Side chains at the interface of a nanobody and a NifU domain

The starting design is a 121-residue nanobody that lies against the strands and nearby loops of its target, a NIF system FeS cluster assembly NifU N-terminal domain-containing protein from the Microgenomates group. Every structure and binding outcome here is computed, and none is measured.

Target sequence: MSDDLYREEILEHYKHPHNFGELSKATVTVREANASCGDLIELQLLVRSGTIVKAKFKGVGCALSLATASILTDDIQGKTVGEALRFDEQQVIALLGTEVSPMRRKCVLLPLRALDKALEKISK

Starting nanobody: QVQLQESGGGLVQAGGSLRLSCAASGTIDYVDIYGWYRQAPGKEREFVAAIFLDGITMYADSVKGRFTISRDNAKNTVYLQMNSLKPEDTAVYYCAVVVKYAGTDLFGPYWGQGTQVTVSS

Computed backbone of the complex, before any changes:
């Protein structure tokens, strides 16, 4: 059940990304790119009373980067800014449910970099 | 569904210039993001430049100051002006788009077939 389920979940998020799109009124918009791997993401958050109410993303990149963005944006909706700030690399990899090679880590972590940048803008 | 057609590639000597074009067609409302990527033989595809609907641009460090991305929204076309070309710019160049279809959310990315750029020394 375990390994096959996680691979299917990743594929579903790549094929049918959750939260792909844009927000008409976002609290923050950030854009991040990994020039060496070619991934590009725009992340938008709507925050009300310290809680992430809605997250949307769009981008161009590899399947793993886009699937990670889909999974991460599902997970952070409903969390406080403080809870989301505690997300780290280990938690992102845990959401994927699979090992990530060193060469693929920057693709997986691009959505996290965008999230951190967005939350830093909100906290200022 | 969207269709992409790159053009403008070719052979040029180092120091020269080329202008790439990529036209998006099909039943689309608008293109949100255009991107240019490139792939040299034996290497992975790498980011070159992107332009968002609001006009904000991003560039790979290796091309900053030499390449300029622009868009013509009336023609659903993105351009890449490549100046001061170097042999290491030799690659197949691909456009990529994120689009909006009428009455829907955004979709993509969609990729073109690529156009060859060869820079001789």

Residues are numbered sequentially along each chain, without an antibody numbering scheme. The binder's framework residues Y37, F47 and W111 cover target G38 and V60. CDR1 meets target K58, CDR2 lies over target R31, A33 and L40, and CDR3 reaches from the target's F20 to E22 loop across to V60. Substitutions are always in the binder, and each trial is compared with the parent sequence, the best design so far.

Trial 1 combines I56L and A96F. Binder I56 only grazes target R31, while A96 rests on target V60. Computed binding goes down sharply, and the variant has no reliable pose. A phenyl ring may not fit where a methyl group meets V60, but the two substitutions cannot be judged separately.

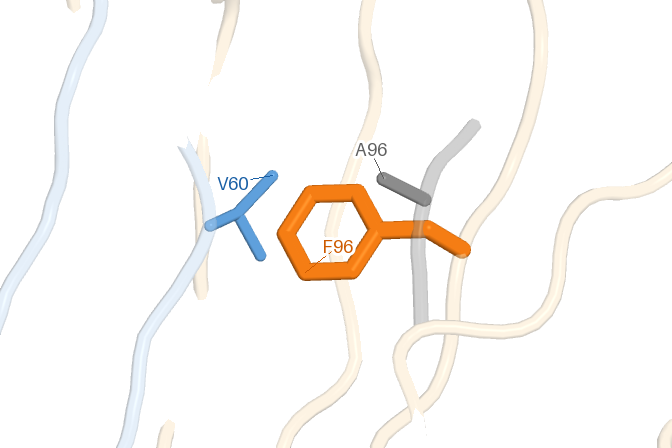
A96F beside target V60, with the old side chain in gray, the new one in orange and target residues in blue. The close-ups each come from a single predicted structure, whose polar contacts are dashed; only those that persist from model to model count as bonds in the text.

Trial 2 makes F52I, L106F and P109G. Binder F52 lies against target R31 and L40, L106 against target F20, G21, E22 and K58, and P109 against target V60 and L66. The result is a far poorer predicted binder, with no dependable placement. Losing a ring, crowding the target loop or loosening CDR3 with glycine could each be responsible.

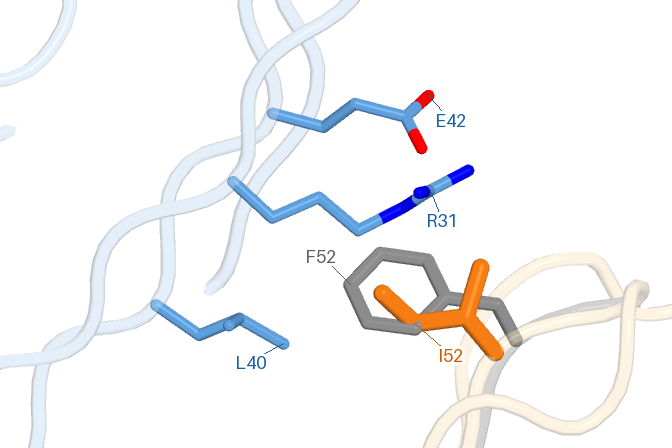
F52I with target R31, L40 and E42.

Trial 3 pairs D32Y with M58F. Binder D32 forms a salt bridge with target K58 but sits near the like charge of target E22, and M58 touches target A33 and L40. The pair is predicted to bind more tightly and becomes the parent sequence. Y32 keeps contact with target K58 and hydrogen bonds to target E42, while F58 adds target R31 to the methionine's contacts. Relief of charge repulsion and broader aromatic packing are both plausible contributions.

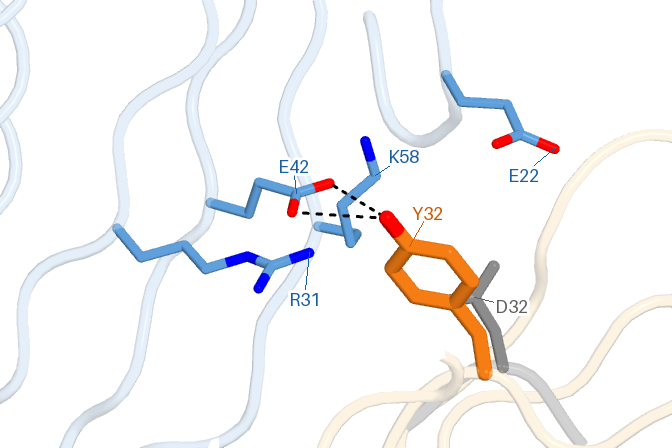
D32Y among target E22, R31, E42 and K58.

Trial 4 introduces Y32W, L106H and P109W. In the parent, Y32 contacts target E42 and K58, L106 covers target G21, E22 and K58, and P109 meets target V60 and L66. This variant is inferior by the score. The pose shifts: W32 lacks the hydrogen bond to target E42, H106 makes no lasting contact, and W109 trades target V60 for Y14. The larger rings may push the binder out of register.

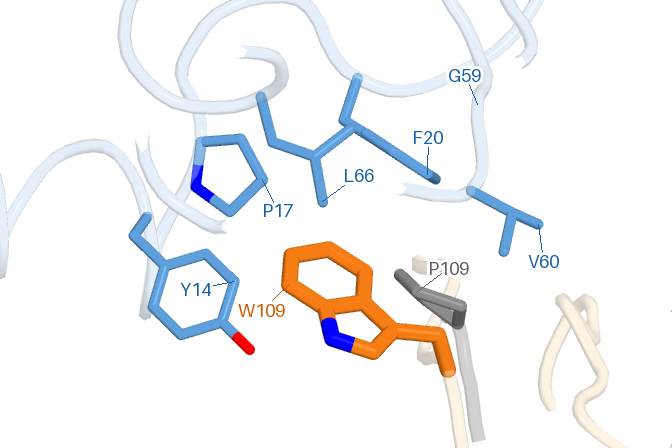
P109W near target Y14, F20, V60 and L66.

Trial 5 changes only the proline that sits on target V60 and L66, with P109R. The substitution is predicted to be very harmful, and no trustworthy pose emerges. A long, charged side chain probably suits this nonpolar patch badly, and CDR3 also loses proline's rigidity.

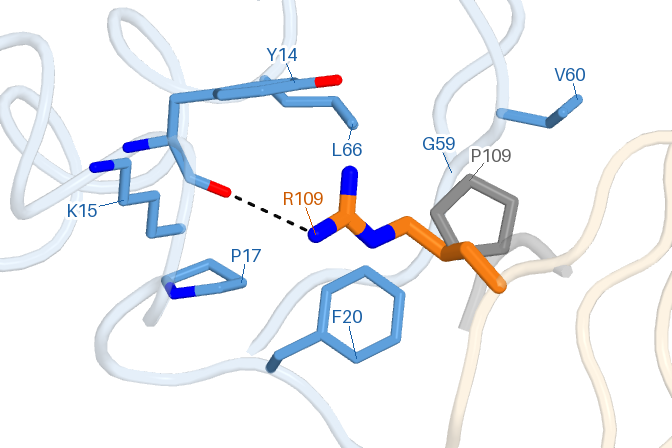
P109R with surrounding target residues, including F20, V60 and L66.

Trial 6 is D54T, at the CDR2 aspartate that forms a salt bridge with target R31. Computed binding falls steeply. The complex is too uncertain for contacts to be read, but threonine cannot offer arginine a negative charge, which is a likely cause.

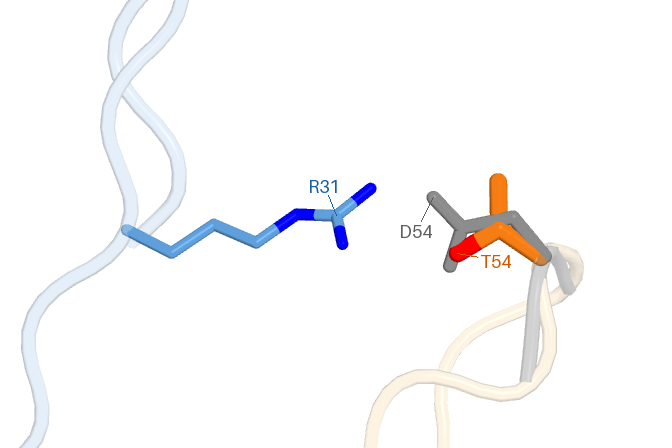
D54T near target R31, with the variant laid onto the parent's pose.

Trial 7 brings together D105Y, L106V and G108E. Binder D105 forms a salt bridge with target K56 and a hydrogen bond to the backbone of target E22, close to that residue's like charge. L106 covers target G21, E22 and K58, and G108 just brushes target F20. The variant is predicted to bind more weakly. In a shifted pose, Y105 lies along the target loop and E108 hydrogen bonds to target Y14, but V106 has no stable contact and binder Y32 leaves target E42. The new contacts apparently do not repay the displacement.

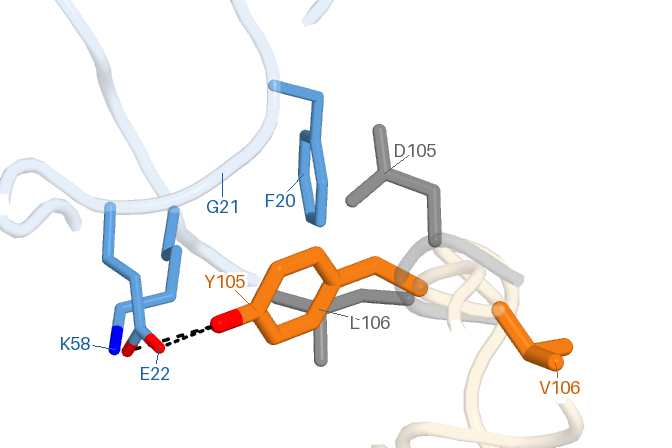
D105Y and L106V by target F20, G21, E22 and K58, with the old binder laid onto the new pose.

Trial 8 is Y30D, replacing a CDR1 tyrosine that hydrogen bonds to target E22. It is a much poorer predicted binder and finds no convincing pose. Aspartate probably exchanges a hydrogen bond donor for a charge that the glutamate repels.

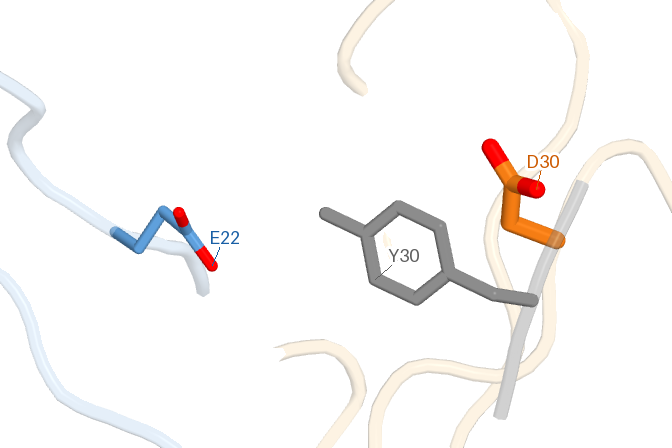
Y30D beside target E22.

Trial 9 takes L106V alone, shortening the side chain that lies on target G21, E22 and K58. Computed binding goes up, and V106 is carried forward. It contacts target F20, G21 and K58, while binder I33 settles on target K58 and G59, and Y32 moves its hydrogen bond from target E42 to E22. The compact valine may let neighbouring residues seat better. The loss in trial 7 therefore seems to come from its companions or from the combination.

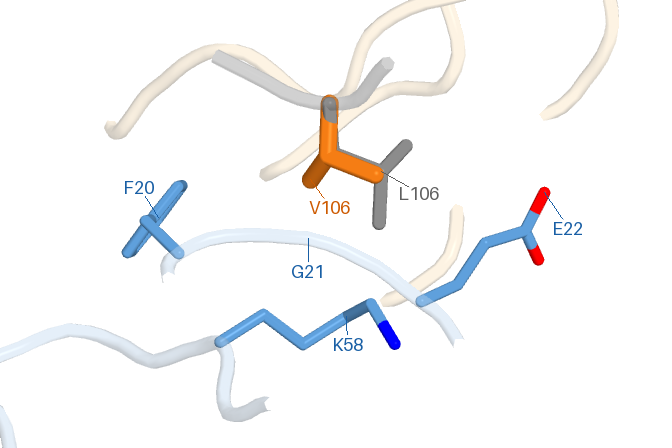
L106V against target F20, G21, E22 and K58.

Trial 10 is I56T, at an isoleucine that now leans on target R31. The substitution is predicted to be helpful and joins the parent sequence. T56 hardly reaches R31, so added contact does not explain the gain. A smaller, polar residue may simply be more comfortable beside a charged group.

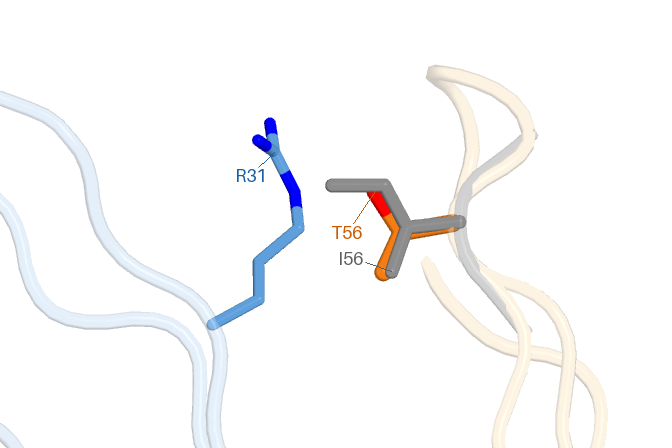
I56T next to target R31.

Trial 11 makes V99A, at a CDR3 position with no consistent target contact. Computed binding is essentially unchanged, and the parent sequence stays. Alanine does not engage the target either, which probably explains the tolerance.

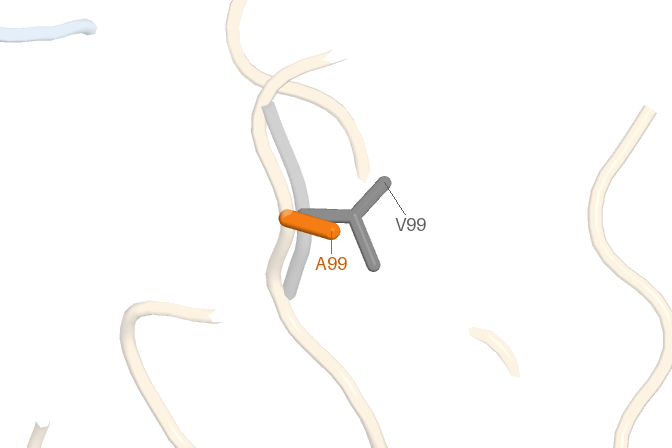
V99A, with no target residue close enough to draw.

Trial 12 combines F58G, V98Y and P109Y. Binder F58 rests on target E32 and A33, V98 on target K58, and P109 on target V60. The variant is far inferior by the score and cannot be placed with confidence. It strips a ring from one contact and adds bulk at two others, so the blame cannot be assigned. Every variant so far that replaces P109 has lost ground, however.

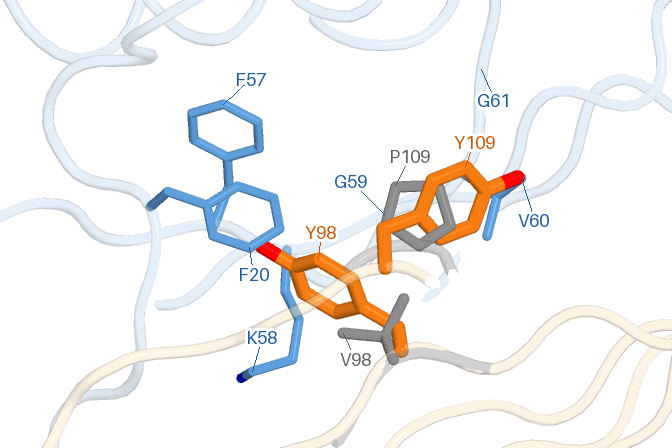
V98Y and P109Y near target F20, K58 and V60, with the variant laid onto the parent's pose.

Trial 13 makes V99A, K100G and D105S. Binder V99 is away from the target, K100 forms a salt bridge with target E22, and D105 now only skims target F20 and G21. This is a better predicted binder, and all three substitutions are kept. None of the new residues holds a target contact, although binder T104 comes to rest on target E22 and Y32 loses its hydrogen bond there. Since V99A alone made little difference, the gain likely involves the other two, perhaps by letting CDR3 settle differently. The contacts leave the cause open.

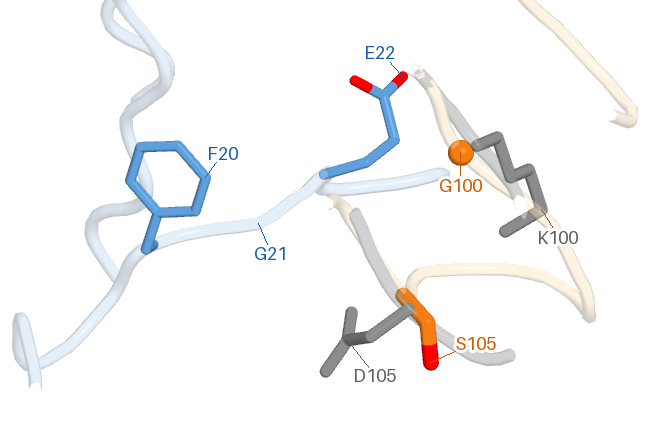
K100G and D105S near target F20, G21 and E22.

Trial 14 is D54N, at the aspartate that packs against target R31 and pairs with its charge. The variant is predicted to bind more weakly. N54 still touches R31 and hydrogen bonds to it, but the salt bridge is gone. Both neutral replacements do worse, suggesting that charge matters here, and asparagine's similar shape may be why it loses less than threonine.

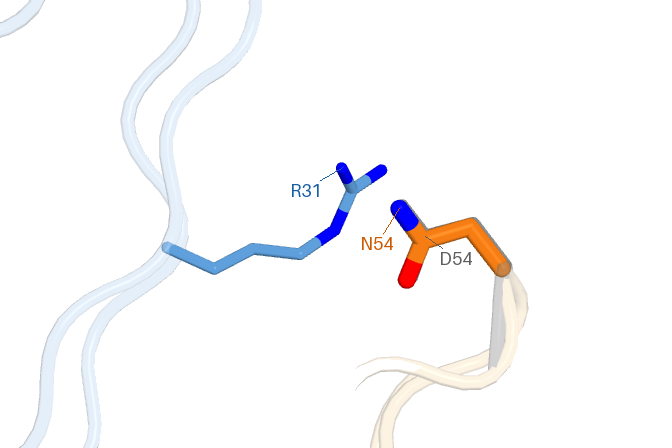
D54N beside target R31.

Trial 15 pairs I33A with F52Y. Binder I33 lies on target K58 and G59, and F52 on target R31, I41 and E42. Computed binding drops a long way, leaving no credible pose. Alanine could leave a gap, and tyrosine brings a polar group into a packed site, but this trial cannot separate the two.

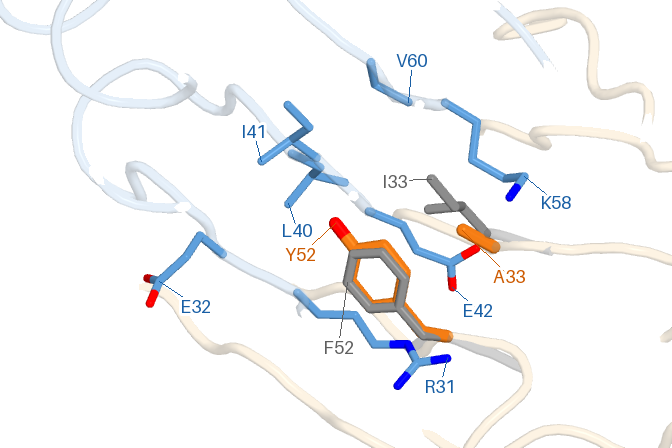
I33A and F52Y near target R31, I41, E42 and K58, with the variant laid onto the parent's pose.

Trial 16 isolates F52Y, on the ring that meets target R31, I41 and E42. It is predicted to be strongly harmful, so it could by itself account for the preceding loss. Y52 keeps those contacts and even adds hydrogen bonds to the backbone of target E32 and I41. The contacts do not explain the result, though burying a hydroxyl may cost more than its bonds return.

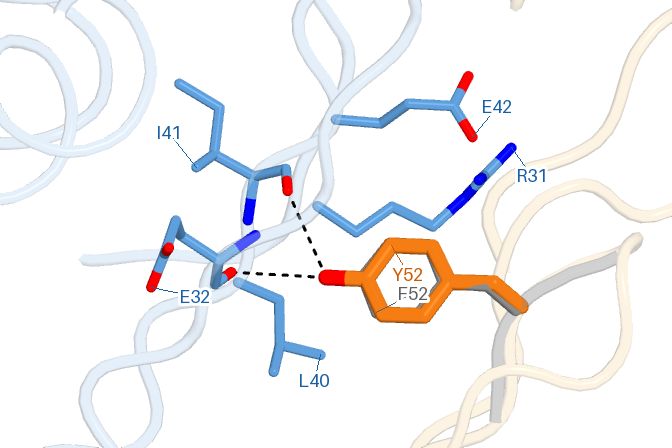
F52Y with target R31, E32, L40, I41 and E42.

Trial 17 is Y59R, at a tyrosine in faint contact with target A35. The substitution is predicted to be harmless but brings no gain, so it is not kept. Binder R59 has no regular target contact, as fits a position at the margin of the interface.

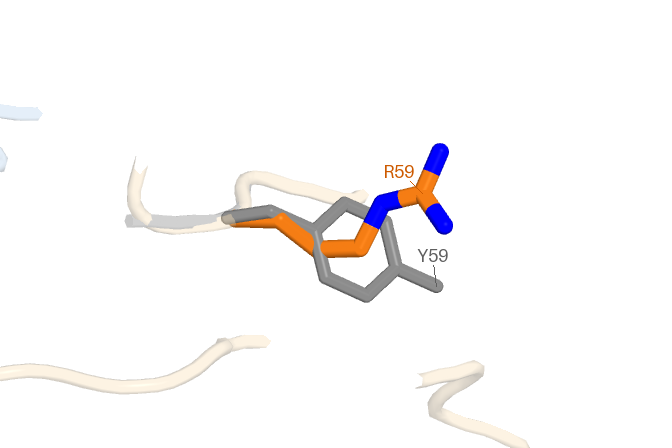
Y59R, with no target residue near enough to show.

The best design is the one from trial 13, carrying D32Y, I56T, M58F, V99A, K100G, D105S and L106V. It is a far better predicted binder than the start, and its interface is modelled with confidence.

Final nanobody: QVQLQESGGGLVQAGGSLRLSCAASGTIDYVYIYGWYRQAPGKEREFVAAIFLDGTTFYADSVKGRFTISRDNAKNTVYLQMNSLKPEDTAVYYCAVVAGYAGTSVFGPYWGQGTQVTVSS

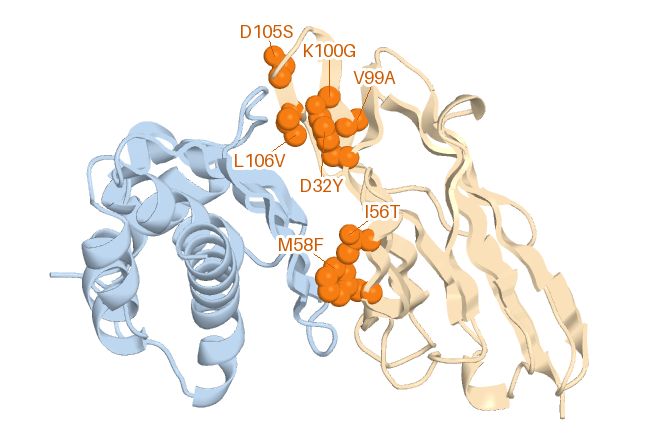
The final complex, with the target in pale blue, the binder in pale orange and side chains that differ from the start as orange spheres.

For this target, the predictions favor a negative charge at binder position 54, facing target R31, with phenylalanine at 52 and a small polar threonine at 56. They favor the aromatic pair Y32 and F58, tested only together, and a compact valine at 106 against target F20, G21 and K58. Binder P109 is best left on target V60. Binder I33 and framework Y37, F47 and W111 also carry the modelled interface, although none is varied alone. Positions 99 and 59 tolerate the changes tried, and small, uncharged residues at 100 and 105 do well in combination.

The predictions argue against neutralizing binder D54, adding a hydroxyl to F52, putting an acid at position 30 beside target E22, or placing bulky or charged residues at 109. Fit seems to matter more than any added contact, since computed binding can fall with new hydrogen bonds and rise when a salt bridge is given up.